Engineer: The site on this PadR family transcriptional regulator from Eubacteriales mixes greasy aromatic rings with lysines and arginines, so a binder has to cover nonpolar surface while accommodating positive charge.

The target, possibly one domain of the protein, is MYIDMDCPCQGKNLDKLLQPLILCILARGQDMHGFAIIKEIAKVPRFEDKVPDATGVYRYLKKMEGSGLLTSKWELDEEDDAGKPKRVFSITAQGRGCLANWSLALVDYEKYIHQLVEMINESV

The starting 66-residue minibinder is QRSFDFDDSDEALFRAIIQKLLKDLRENGLSEEALELYKKLKDRKNWDNAFYYLDEFLEFLSDKLD

The predicted pose of the binder on its target:
Amino acid sequence: MYIDMDCPCQGKNLDKLLQPLILCILARGQDMHGFAIIKEIAKVPRFEDKVPDATGVYRYLKKMEGSGLLTSKWELDEEDDAGKPKRVFSITAQGRGCLANWSLALVDYEKYIHQLVEMINESV
Amino acid sequence: QRSFDFDDSDEALFRAIIQKLLKDLRENGLSEEALELYKKLKDRKNWDNAFYYLDEFLEFLSDKLD
Repeated sequence: MYIDMDCPCQGKNLDKLLQPLILCILARGQDMHGFAIIKEIAKVPRFEDKVPDATGVYRYLKKMEGSGLLTSKWELDEEDDAGKPKRVFSITAQGRGCLANWSLALVDYEKYIHQLVEMINESV
Repeated sequence: QRSFDFDDSDEALFRAIIQKLLKDLRENGLSEEALELYKKLKDRKNWDNAFYYLDEFLEFLSDKLD
């Protein structure tokens, strides 16, 4: 069931954590164009029944490239006689280091979230 | 041969993204760009290049919003 974004009690203000998610997608996949990245984001269960914010994803991709976490290049498919190039994104070594740092930070955050859920369940 | 035969879920996602992008372009004073994108994708023969146009316009809009 789709949850109305007008109710803050439904988690509408929770951070989507797109930077570590994008890094994870690129680290597991090969070089990927933007639609493929957006498609992988849309498969995450938290987002599967929502239209992804493609413009927001591209803003993250550009900022992350500017910070050295990923690179991009325009590639032409050799089998595409009439096609235009696709912009392809790849994770860098710095991006993999950033992803490792995110893993540590998110493990700690997960422990707090678990504790908070237990506190809430004991208070209802 | 290139694979531009979207399955139903890919096509639905692509259409939803395009509709949102067209709306965002118009709301940010880029109505001529929105019309240009619509014209390029209205013709199914241009869908072999659909990802190029999507990438180009998403990047352009993201620059505008920054």

Analyst: Every structure and outcome here is computed, not measured, with binding judged from modelled complexes.

Engineer: Would binding suffer with aspartate in place of the binder's Gln1, histidine in place of Phe14 and glutamine in place of Phe51?

Analyst: Yes, predicted binding suffers, and no reliable pose emerges. Gln1 has no steady partner, but both phenylalanines rest on the target's Phe35, and Phe51 also meets its His33 and Lys86. Polar replacements probably cover that patch poorly.

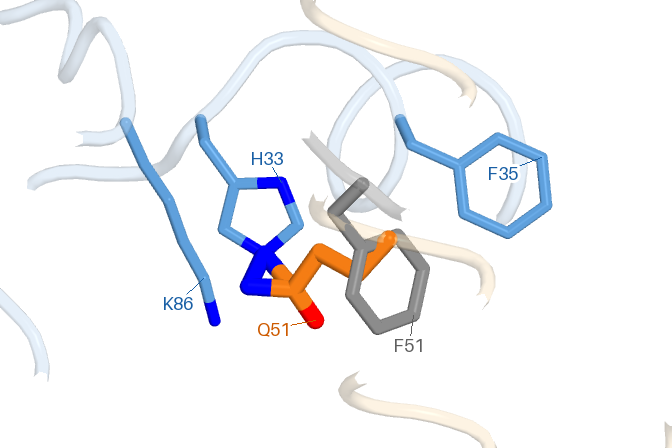
Glutamine in place of Phe51 near target His33, Phe35 and Lys86, with the old side chain gray, the new orange and target residues blue. Only one of the repeated predictions is pictured each time, with dashes for its possible hydrogen bonds; the text counts only contacts that most of the models share.

Engineer: Should I prioritize isoleucine in place of Leu13, with threonine in place of both Phe51 and Leu65?

Analyst: No, predicted binding falls and the pose is uncertain. Originally Leu13 touches the target's Phe35, Lys39 and Pro52, and Leu65 its Arg59. Shrinking Phe51 may again uncover the aromatic patch, though any of the three could be responsible.

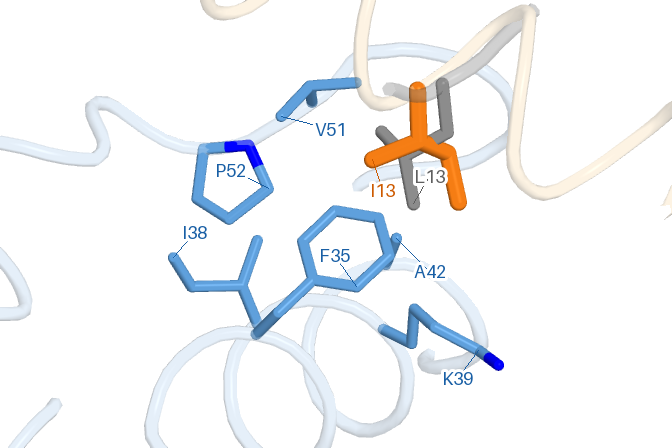
Isoleucine in place of Leu13, near target Phe35, Lys39 and Pro52.

Engineer: Weaker or stronger with methionine in place of Phe14 and alanine in place of Ser62?

Analyst: Neither, by prediction. Methionine still covers the target's Phe35, and alanine still meets its Tyr58 and Arg59, so neither ring nor hydroxyl seems essential. The starting sequence remains the working design.

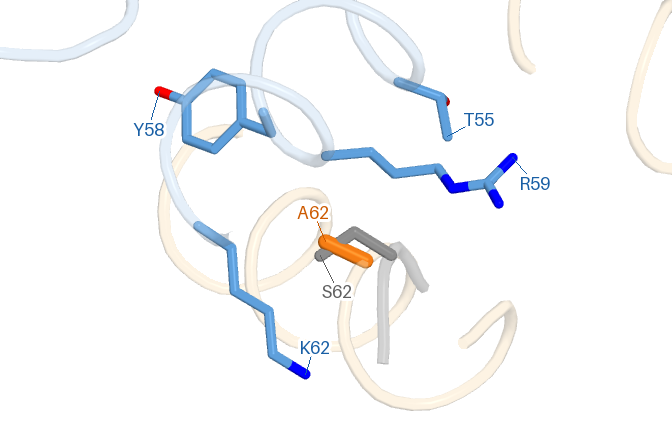
Alanine in place of Ser62, near target Tyr58 and Arg59.

Engineer: Does a mutant with arginine in place of Tyr53 and lysine in place of Leu61 retain, exceed or fall short of the working design's binding?

Analyst: It is predicted to fall far short, with no dependable pose. Tyr53 lies against the target's Lys84 and Leu61 against its Thr55. Adding cations opposite a basic surface plausibly causes repulsion.

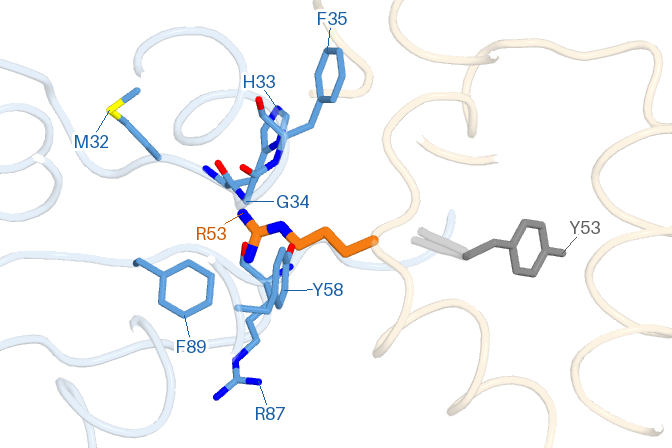
Arginine in place of Tyr53, laid onto the earlier pose, with target His33, Phe35 and Arg87.

Engineer: Which way does affinity shift with valine in place of Tyr52 and tyrosine in place of Asp55?

Analyst: Likely downward, and the model cannot place the binder confidently. Tyr52 spans the target's Trp74, Lys84 and Pro85, probably too much for valine. The other substitution removes a carboxylate that hydrogen-bonds to the target's Tyr58.

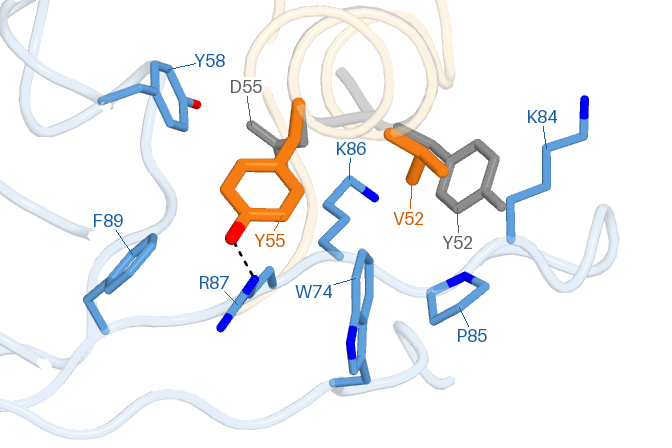
Tyrosine in place of Asp55 and valine in place of Tyr52, near target Tyr58, Trp74 and Lys84.

Engineer: Any benefit from serine in place of Gln1, glutamine in place of Lys20 and alanine in place of Ser62?

Analyst: Yes, a predicted benefit, making this the working design. Lys20 had no steady partner, whereas glutamine hydrogen-bonds to the backbone of the target's Ala54, and binder Asp24 now bonds to target Thr55. Ser1 stays free and Ala62 keeps serine's contacts, so Gln20 is the likeliest contributor, though it isn't tested alone.

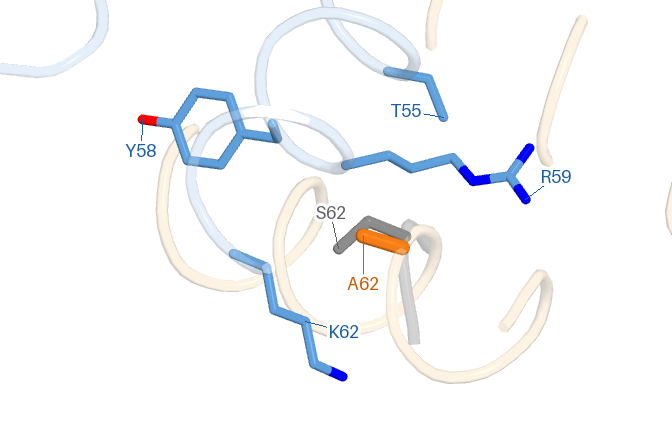
Alanine in place of Ser62, with target Thr55, Tyr58, Arg59 and Lys62.

Engineer: Would histidine in place of Ala62 and glutamine in place of Leu65 hurt binding?

Analyst: Yes, badly, in the prediction, and no convincing pose remains. Ala62 sits against the target's Tyr58 and Arg59, where a polar ring may fit poorly. Leu65's nonpolar contact with that arginine may also be missed.

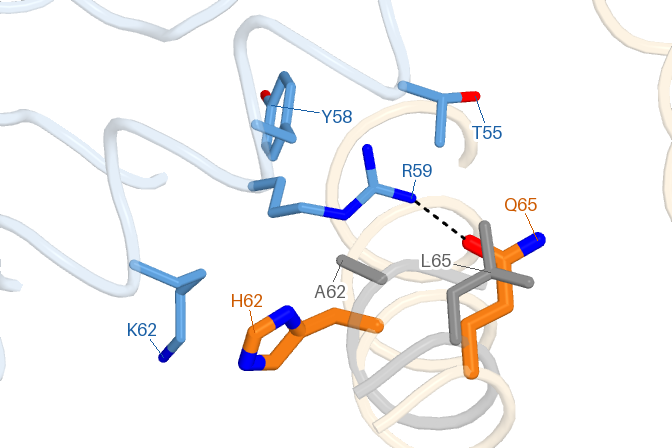
Histidine in place of Ala62 and glutamine in place of Leu65, near target Tyr58 and Arg59.

Engineer: Is asparagine in place of Glu59, with glutamine in place of Asp66, worth prioritizing?

Analyst: Yes, predicted binding rises, and both carry forward. Salt bridges to the target's Arg87 and Arg59 go, and Gln66 only grazes the latter. But Asn59 lies against the target's Tyr58 and hydrogen-bonds to its Lys62, while binder Asp55 takes over Arg87. Placement seems to matter more than total negative charge.

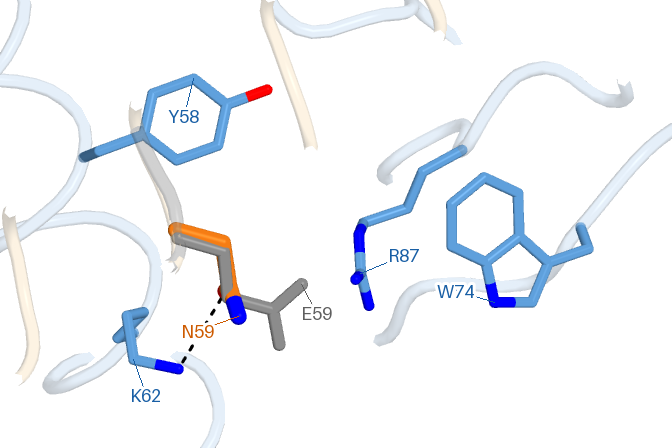
Asparagine in place of Glu59, near target Tyr58, Lys62 and Arg87.

Engineer: Stronger or weaker with valine in place of Leu58, leucine in place of Ala62 and isoleucine in place of Leu65?

Analyst: Neither is expected, so the working design stays. Valine keeps the target's Tyr58 but loses its Ala54 and Thr55, and Ile65 lets go of its Arg59. Leu62 reaches that threonine, perhaps compensating.

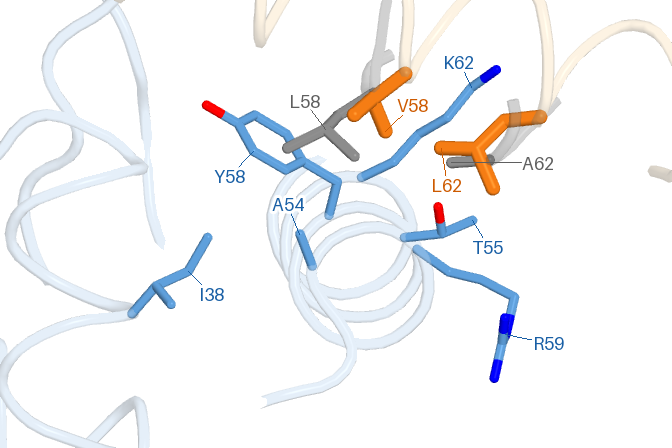
Leucine in place of Ala62 and valine in place of Leu58, near target Ala54, Thr55 and Tyr58.

Engineer: How does serine in place of Asp10, with arginine in place of Asn49, compare with the working design?

Analyst: Its predicted binding falls far short. Asp10's salt bridge to the target's Lys39 becomes a simple hydrogen bond. Asn49 bonded to the backbone of the target's Lys84, while arginine merely brushes its Ala82. Both add net positive charge, probably unwelcome beside lysines.

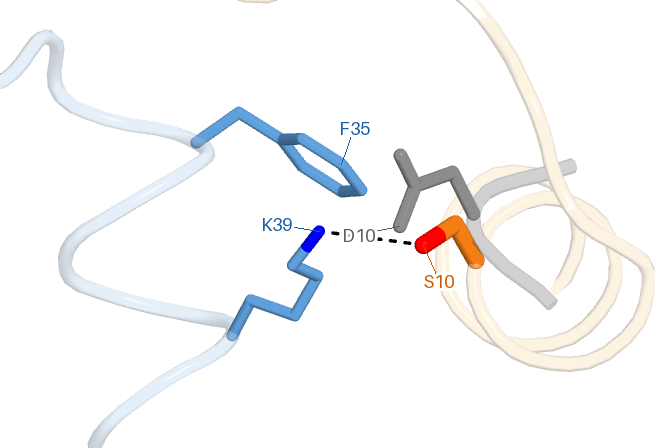
Serine in place of Asp10, near target Phe35 and Lys39.

Engineer: Where does affinity go with phenylalanine in place of both Tyr52 and Leu58, and serine in place of Asp63?

Analyst: Sharply downward, the model predicts. Both phenylalanines keep their predecessors' partners, but Ser63 gives up the salt bridge to the target's Lys62, and binder Asp55 loses target Tyr58. Lost charge pairing or crowding by Phe58 could explain it.

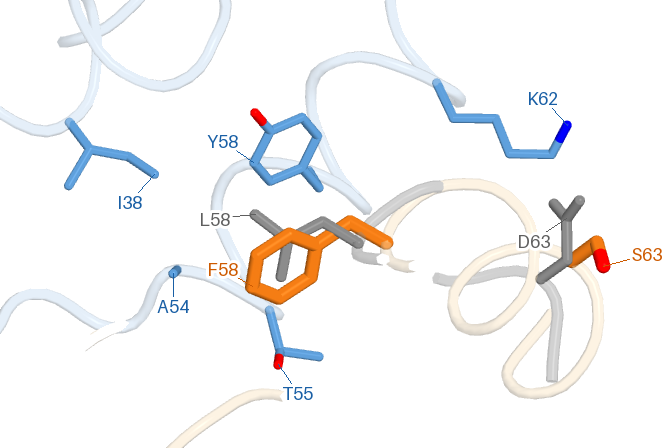
Phenylalanine in place of Leu58 and serine in place of Asp63, near target Tyr58 and Lys62.

Engineer: Any gain from asparagine in place of Arg2, serine in place of Asp10 and lysine in place of Asn49?

Analyst: None; it's a large predicted liability. Position 2 had little contact to lose. Ser10 hardly reaches the target's Lys39, and Lys49 moves from its Lys84 to Ala82. Binder Tyr52 also leaves target Trp74 and Lys84. Serine at 10 again accompanies a cation at 49, so their effects can't be separated.

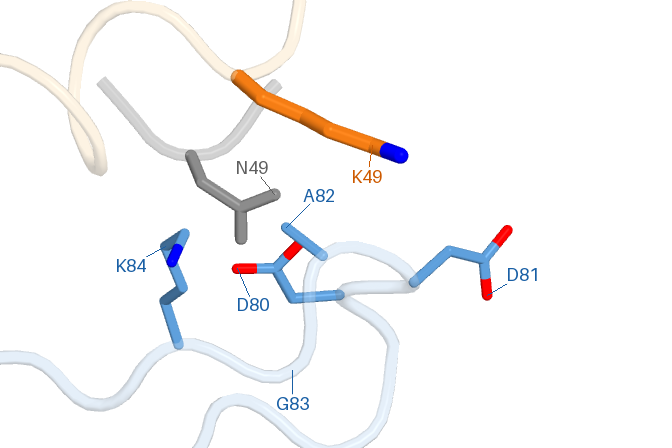
Lysine in place of Asn49, near target Ala82 and Lys84.

Engineer: Would binding suffer with valine in place of Leu13 and glutamate in place of Asp55?

Analyst: Yes, it is predicted to weaken. Valine trades the target's Phe35 and Lys39 for its Val51. Glutamate keeps the hydrogen bond to the target's Tyr58 but misses its Arg87. Side-chain length appears to matter even when the chemistry is conserved.

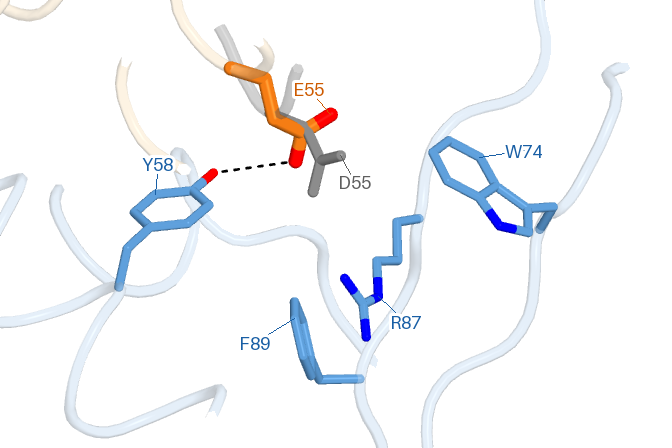
Glutamate in place of Asp55, near target Tyr58 and Arg87.

Engineer: Should I prioritize lysine in place of Asp5 and valine in place of Asn49?

Analyst: Yes, predicted binding improves, and this becomes the working design. Position 5 has no steady partner either way. Valine loses the backbone hydrogen bond but still rests on the target's Lys84, while binder Phe6 gains target Phe35 and binder Leu54 largely leaves it. These contacts don't clearly explain the gain.

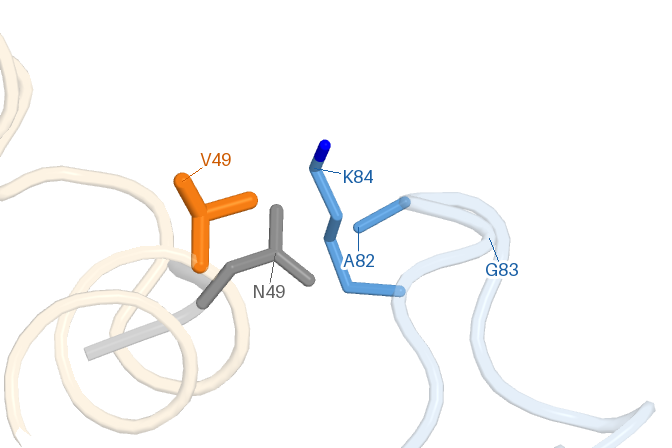
Valine in place of Asn49, near target Gly83 and Lys84.

Engineer: Weaker or stronger with asparagine in place of Asp10 and glutamate in place of Leu54?

Analyst: Much weaker by prediction, without a trustworthy pose. Asparagine cannot form Asp10's salt bridge to the target's Lys39. Leu54 only skims the target's Phe35, but a charge there could disturb that patch or the binder's fold.

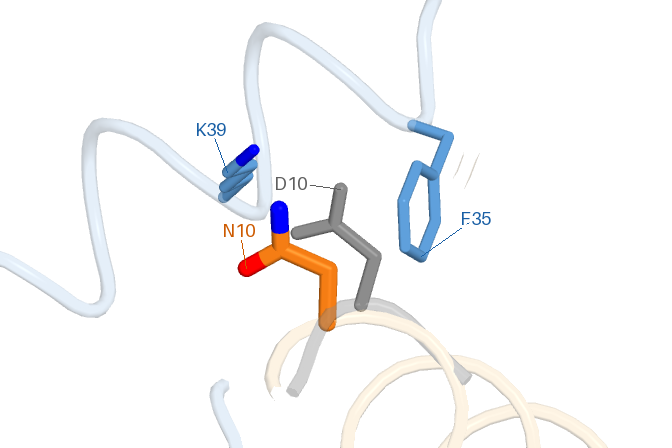
Asparagine in place of Asp10, laid onto the earlier pose, near target Phe35 and Lys39.

Engineer: Is binding retained with asparagine in place of Arg2, alanine in place of Phe57 and methionine in place of Leu58?

Analyst: No, it is expected to fall far short. Asn2 makes only glancing contacts, and methionine keeps the target's Ala54 and Tyr58, but binder Asp55 loses target Arg87. Phe57 has no steady target contact, so it may instead support the binder's fold.

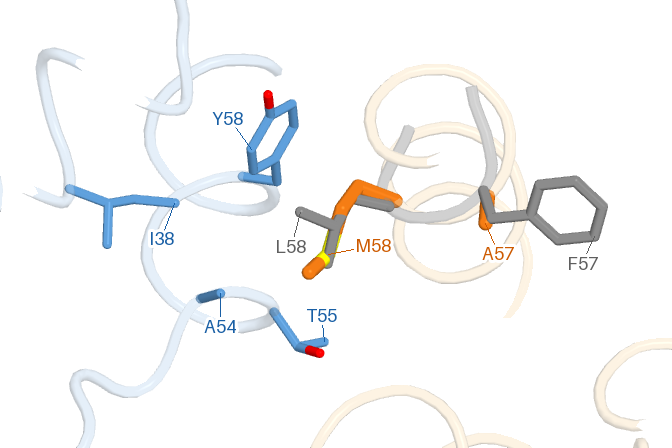
Methionine in place of Leu58 and alanine in place of Phe57, near target Ala54 and Tyr58.

Engineer: Which way does affinity move with tyrosine in place of Phe4 and glutamine in place of Asn46?

Analyst: Likely neither way, so neither is kept. Like phenylalanine, tyrosine rests on the target's His33, and it adds hydrogen bonds to its Lys39 and Lys86 without evident payoff. Position 46 stays out of contact.

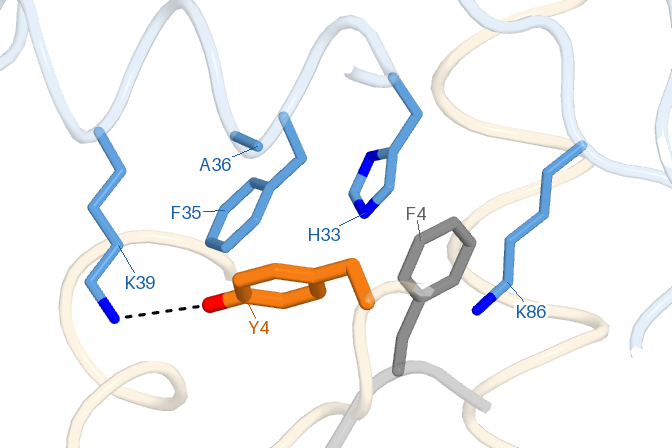
Tyrosine in place of Phe4, near target His33, Lys39 and Lys86.

Engineer: Which design comes out best?

Analyst: The one carrying Ser1, Lys5, Gln20, Val49, Asn59, Ala62 and Gln66, with a confidently modelled interface and far better predicted binding than the start.

Its sequence is SRSFKFDDSDEALFRAIIQQLLKDLRENGLSEEALELYKKLKDRKNWDVAFYYLDEFLNFLADKLQ

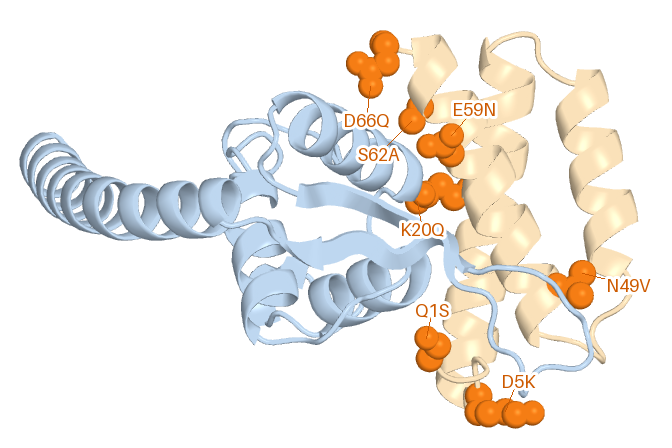
The whole final complex, target pale blue and binder pale orange, with side chains that differ from the start as orange spheres.

Engineer: What does this target want from a binder?

Analyst: The predictions favor nonpolar cover for the target's Phe35, from binder Leu13, Ile17, Phe51 and phenylalanine or methionine at 14, and an aromatic at 52 across the target's Trp74, Lys84 and Pro85. They favor binder aspartates at 10, 55 and 63, paired respectively with target Lys39, Arg87 and Lys62. Neutral amides suit binder positions 20 and 59, alanine or leucine suits 62, and valine suits 49.

They disfavor cations at binder positions 49, 53 and 61, polar residues at 51, 54 and 65, and shrinking Phe57. Every mutant combines substitutions, so each single-position preference is an inference.